# Fitting a nanobody to a bacterial reductase

A protein surface that mixes nonpolar side chains with exposed backbone poses a double problem: a binder must cover the former while supplying hydrogen bonds to the latter. The target here, bacterial NADPH-dependent 7-cyano-7-deazaguanine reductase, presented such a surface to a 123-residue nanobody. All structures were predicted, and every effect came from comparing modelled interfaces rather than from measurement.

Target sequence: MSNKSAYEDLQKHVRSLKTPEIEVWKNQYPDKPYSVSIEIPEFTCICPKTGLPDFAFIKIEYAPDKCCIELKSFKMYTIFYRNIGIFNEHVINKILEDFVAACKPRWAKISGEFNPRGGIKTVVCREYKRK

Starting nanobody: QVQLQESGGGLVQAGDSLRLSCAASGRTFSELLMGWFRQAPGKEREFVAASRKNTYYADSVKGRFTISRNNAKNTVYLQMNSLKPEDTAVYYCVAIELPKNRGIIPFPVKMYWGQGTQVTVSS

Residues are numbered sequentially along each chain, without an antibody numbering scheme. All swaps were in the binder, and each mutant was built from the best design so far, initially the starting nanobody.

## The CDR3 loop

The first mutant combined R to A at position 102, I to V at position 105 and V to L at position 109. Binder R102 had hydrogen-bonded to the backbone of target P48, I105 had touched target P48 and F87, and V109 had rested on target I46 and N83, pairing backbones with the latter. Against the starting design, the mutant was predicted to bind far worse. No reliable pose emerged, so the damage could not be traced to one swap.

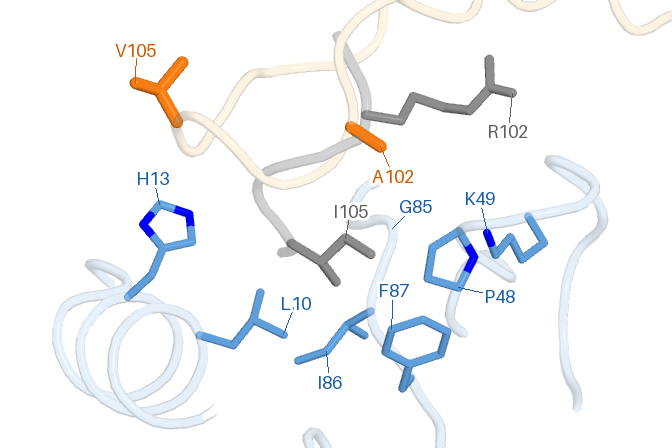
Swaps I to V at position 105 and R to A at position 102, overlaid on the earlier pose near target P48 and F87, with old side chains gray, new ones orange and target residues blue. Only one of the repeated predictions is pictured each time, with dashes for its possible hydrogen bonds; the text follows the consensus of the predictions, so the two can differ.

Next came Y to F at position 56, P to S at position 106 and F to W at position 107. Binder Y56 had contacted target L52, while P106 lay among target H13, V14, L17 and I86. Binder F107 had covered target P48 and G85, pairing backbones with G85. Set against the best design so far, predicted binding was greatly inferior, with no dependable pose. Small, polar serine may have suited its largely nonpolar surroundings poorly.

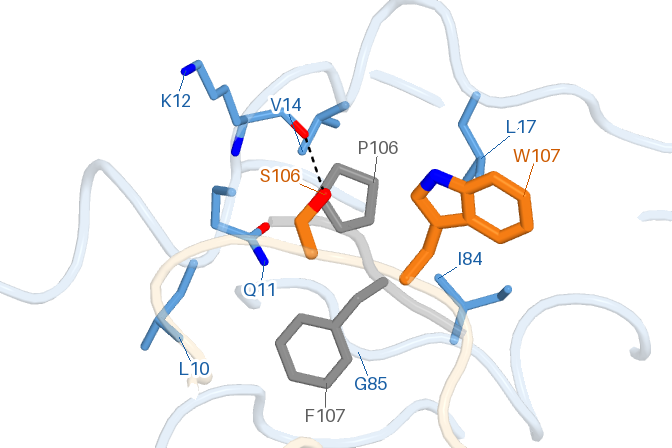
Swaps P to S at position 106 and F to W at position 107, near target V14, L17 and G85.

## The target strand around L52 and the helices beside CDR3

The third mutant carried L to I at position 33 and R to Y at position 52. Binder L33 had lain against target G51 and L52, whereas R52 only grazed target K49 and T50. Computed binding came out weaker than for the best design so far. Binder I33 reached only target G51, and Y52 merely brushed target T50. Binder Y56 lost target L52, and R102 lost its hydrogen bond. Poorer coverage of that leucine was a plausible cause.

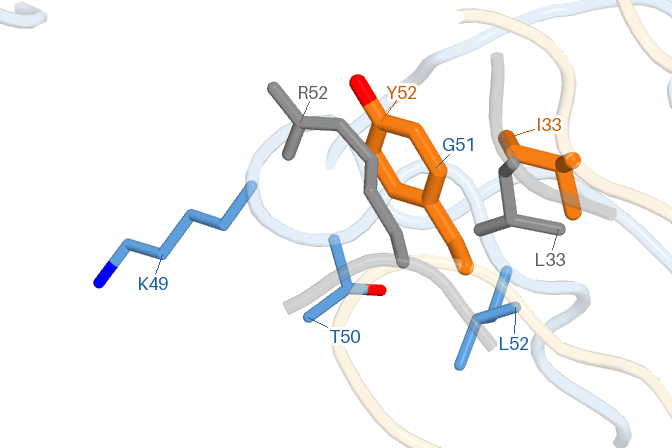
Swaps L to I at position 33 and R to Y at position 52, beside target T50, G51 and L52.

Another mutant paired P to M at position 106, whose proline touched target H13, V14, L17 and I86, with M to V at position 111, which touched target I46. It was predicted to bind better and became the best design so far. Binder M106 reached target L17, F80, I84, I86 and K94, while V111 retained I46. Flexible, nonpolar methionine probably filled this hollow more fully, although neither swap was tested alone. Binder I105 moved to target H90, I96 gained target P53, and F37 replaced F47 against target F55.

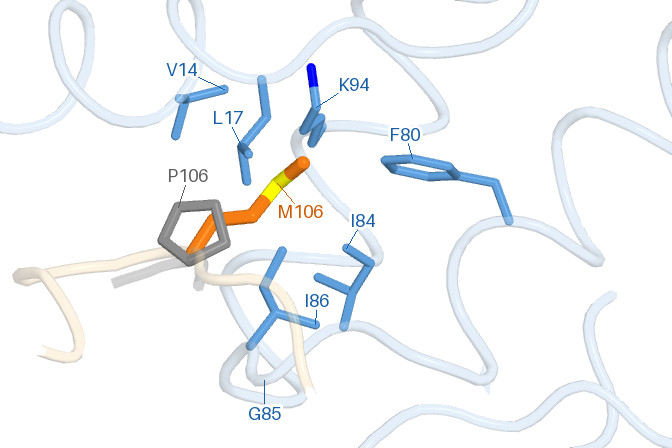
Swap P to M at position 106, among target L17, F80, I84, I86 and K94.

Two side chains were then shortened: L to A at position 33 and V to A at position 109. The leucine had covered target G51 and L52, and the valine target I46 and I84. Beside the best design so far, modelled binding proved far inferior, and the binder could not be placed with confidence. Removing nonpolar surface from two separate patches probably left too little packing.

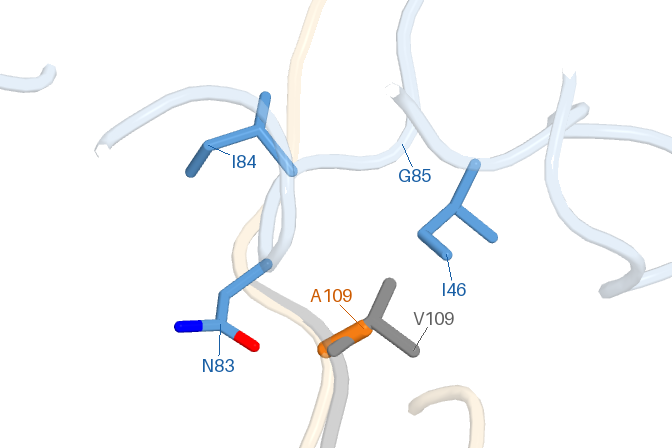
Swap V to A at position 109, near target I46, N83 and I84.

## CDR3 along target I46, P48 and G85

The sixth mutant had I to T at position 104, F to Y at position 107 and V to Y at position 111. The old residues had, respectively, skimmed target H13, covered P48 and G85, and touched I46. Predicted binding came out much weaker than for the best design so far. Binder T104 had no stable partner, while Y107 kept the old contacts and added a hydrogen bond to the target P48 backbone. Binder Y111 left target I46 to bond with the G51 backbone. The pose shifted, and binder F37 and I96 lost target F55 and P53, suggesting that the new bonds did not repay the lost packing.

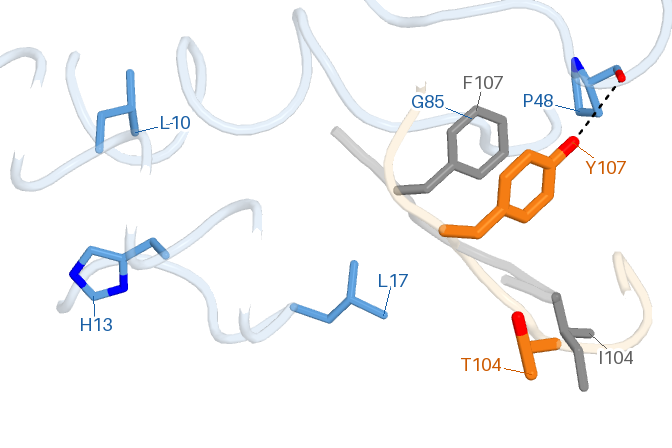
Swaps F to Y at position 107 and I to T at position 104, near target H13, P48 and G85.

Next, M to Y at position 106 accompanied V to N at position 109. The methionine had occupied the hollow by target F80, and the valine had covered target I46 and I84. The mutant was expected to bind far worse than the best design so far. It gave no trustworthy pose. A rigid ring might not have fitted the hollow, and an amide would have made a poor partner for isoleucine.

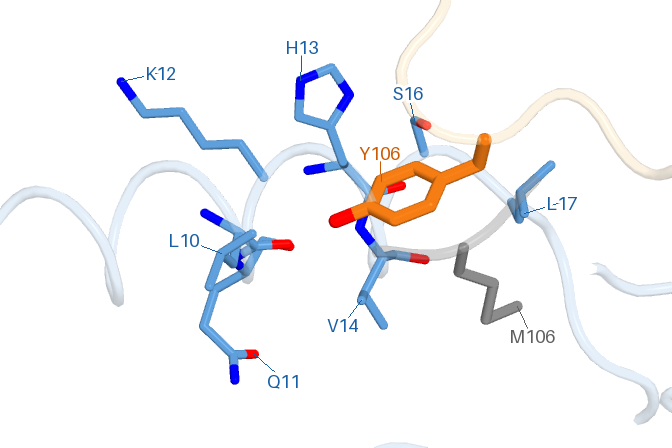
Swap M to Y at position 106, overlaid on the earlier pose near target H13, V14 and L17.

The eighth mutant joined L to K at position 33, I to F at position 105 and F to I at position 107. These positions had contacted target G51 and L52, H90, and P48 and G85, respectively. Compared with the best design so far, its computed binding was greatly inferior, and its placement was uncertain. A charge beside target L52 or a β-branched residue at the backbone pairing could have been responsible.

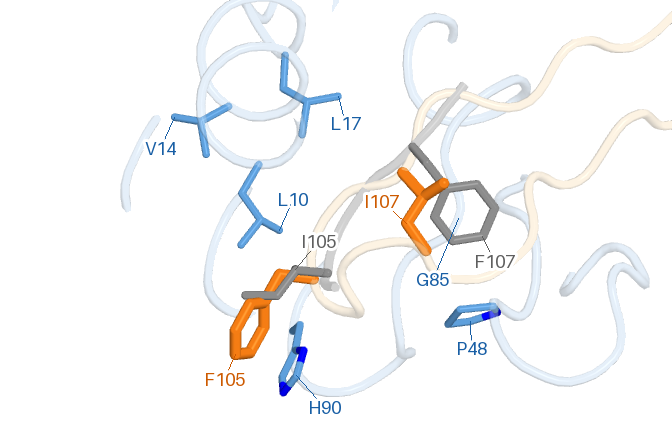
Swaps F to I at position 107 and I to F at position 105, near target P48, G85 and H90.

Then came R to Y at position 52, F to L at position 107 and V to W at position 111. The arginine had lacked a steady partner, the phenylalanine had covered target P48 and G85, and the valine had touched I46. Predicted binding came out about equal to the best design so far, which was retained. Binder Y52 reached target T50, and L107 preserved the old contacts. Binder W111 touched target Y7, I46 and P53 and hydrogen-bonded to R82 and N83. In a shifted pose, binder R45 formed a salt bridge with target E8, but F37 lost target P53 and F55, and F47 lost target L52. Gains and losses apparently cancelled.

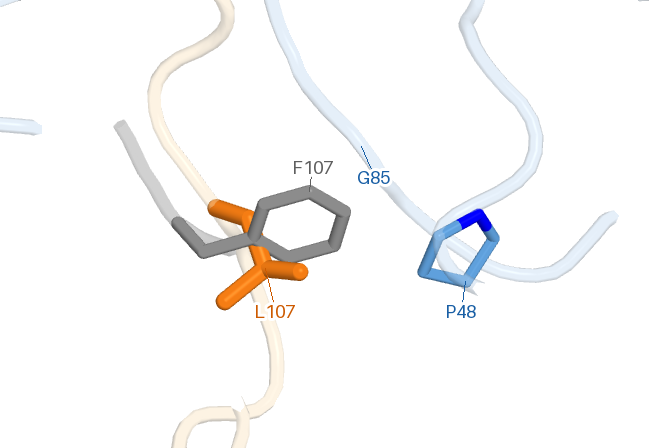
Swap F to L at position 107 beside target P48 and G85, with the old binder overlaid on the new pose.

The tenth mutant combined I to E at position 104, I to F at position 105 and F to Y at position 107. The isoleucines had grazed target H13 and rested on H90, respectively, and the phenylalanine had covered P48 and G85. The mutant was predicted to bind better and became the best design so far. Binder E104 found no steady partner and Y107 kept the existing contacts, while F105 spread across target I86, H90 and K94. That broader nonpolar contact was the likeliest benefit, and it suggested that F105 alone had not spoiled the eighth mutant. Binder Q39 also bonded to target E42, P108 met target V14, and V109 traded its contact with target I84 for another hydrogen bond to N83.

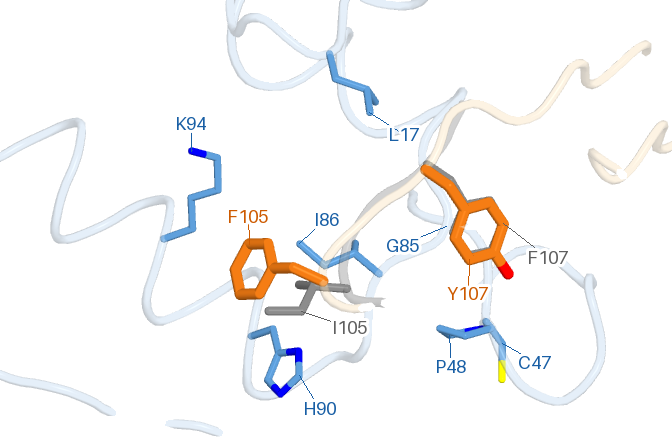
Swaps F to Y at position 107 and I to F at position 105, near target P48, G85, I86, H90 and K94.

## The flanks of CDR3 and neighboring CDR2

The following mutant carried A to D at position 50, V to I at position 109 and V to M at position 111. The alanine had touched target L52, and both valines target I46. Set against the best design so far, predicted binding was far inferior, with no credible pose. Methionine had occupied position 111 at the start, so suspicion fell more on a charge against target L52 or crowding at binder position 109.

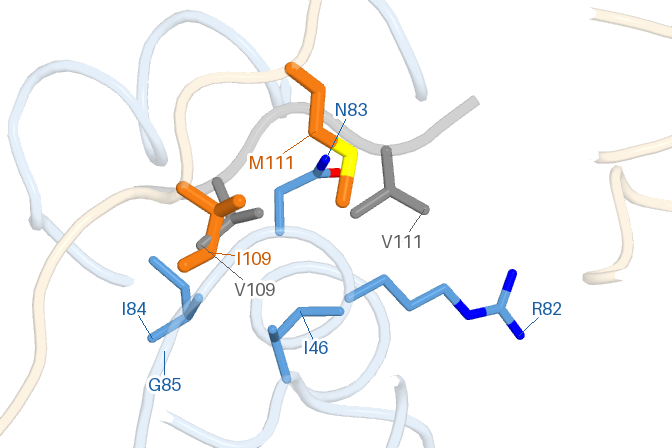
Swaps V to I at position 109 and V to M at position 111, near target I46 and N83.

Next were K to R at position 53, which had no steady target contact, and L to P at position 98, which had touched target G51. Modelled binding came out stronger, making this the best design so far. Neither new residue touched the target consistently, so contacts did not explain the gain. Proline may have stiffened CDR3 in a useful shape.

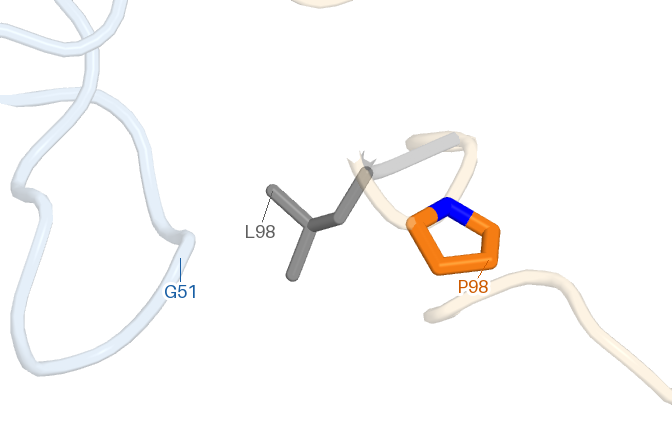
Swap L to P at position 98, near target G51.

Another mutant paired Y to H at position 107 with V to T at position 109. The old residues had covered target P48 and I46 and paired backbones with G85 and N83, respectively. It was predicted to bind far worse than the best design so far, and no secure pose was found. Both swaps added polarity, which perhaps weakened the packing around those backbone bonds.

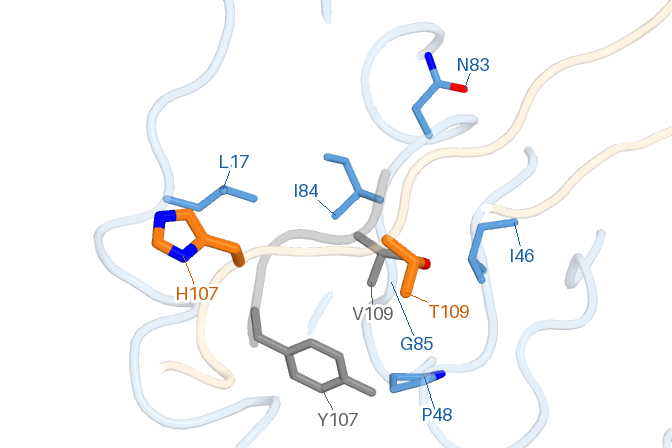
Swaps V to T at position 109 and Y to H at position 107, near target I46, P48, N83 and G85.

Then I to W at position 96 was tried with V to H at position 109, replacing residues that had rested on target P53 and I46. Against the best design so far, computed binding was greatly inferior. The pose was unresolved, but either ring might have crowded its site.

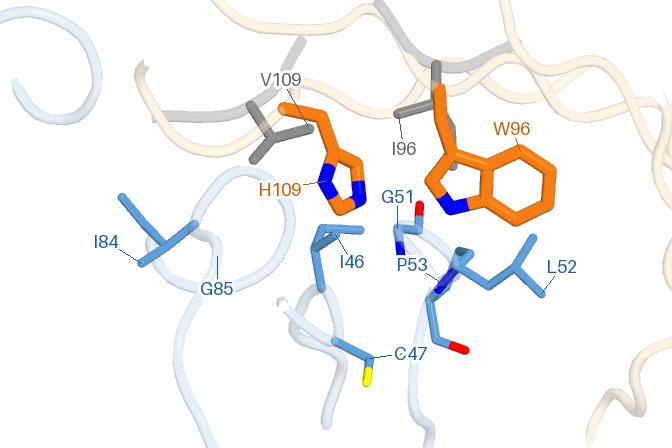
Swaps V to H at position 109 and I to W at position 96, overlaid on the earlier pose near target I46 and P53.

A further mutant had I to T at position 96, F to Y at position 105 and V to D at position 109. The old residues had contacted target P53, the I86, H90 and K94 patch, and I46 and N83, respectively. Predicted binding came out much weaker than for the best design so far. The pose shifted: binder T96 moved to target G51 and L52, Y105 to target H13, L17 and G85, and D109 formed a salt bridge with target R82. Binder M106 lost target L17 and F80, and L33 lost L52. The new polar bonds apparently could not replace the original packing and the pairing with target N83.

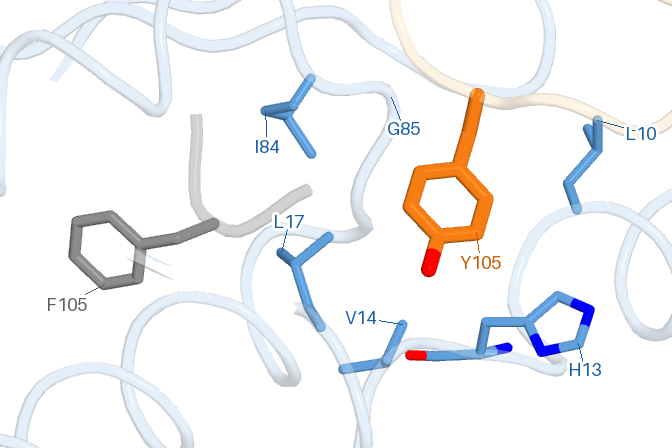
Swap F to Y at position 105 near target H13, L17 and G85, with the old binder overlaid on the new pose.

## The interface as a whole

The best design overall carried the swaps of the fourth, tenth and twelfth mutants, giving binder R53, P98, E104, F105, M106, Y107 and V111. It was predicted to bind far better than the start, although confidence in its interface was only moderate.

Final nanobody: QVQLQESGGGLVQAGDSLRLSCAASGRTFSELLMGWFRQAPGKEREFVAASRRNTYYADSVKGRFTISRNNAKNTVYLQMNSLKPEDTAVYYCVAIEPPKNRGEFMYPVKVYWGQGTQVTVSS

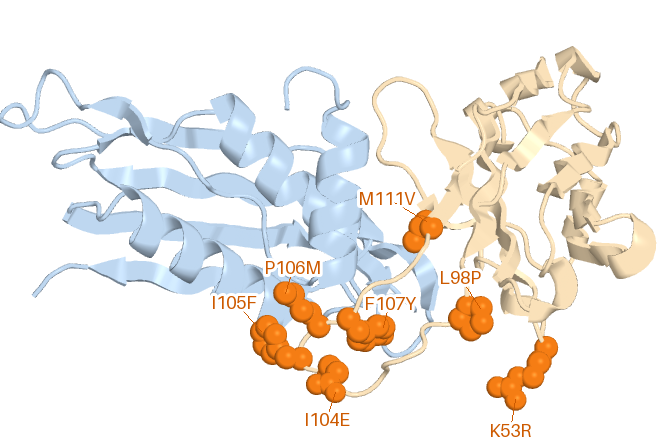
The final complex, with the target pale blue, the binder pale orange and side chains that differ from the start as orange spheres.

The predictions favored a CDR3 that paired backbones with target G85 and N83 and surrounded those bonds with nonpolar packing. On the binder, this meant phenylalanine at 105 across target I86, H90 and K94, flexible methionine at 106 in the hollow by target F80, and tyrosine or phenylalanine at 107 over target P48, where leucine also kept the contacts. Valines at 109 and 111 covered target I46. Every mutant that replaced binder V109 fared far worse, though each carried other swaps too.

The models also favored keeping target L52 covered by binder L33, F47 and A50, and target P53 and F55 by binder F37 and W113, with I96 adding to P53. They argued against charge on these patches, changes of size or polarity at binder position 109, and hydrogen bonds or salt bridges gained at the expense of nonpolar packing.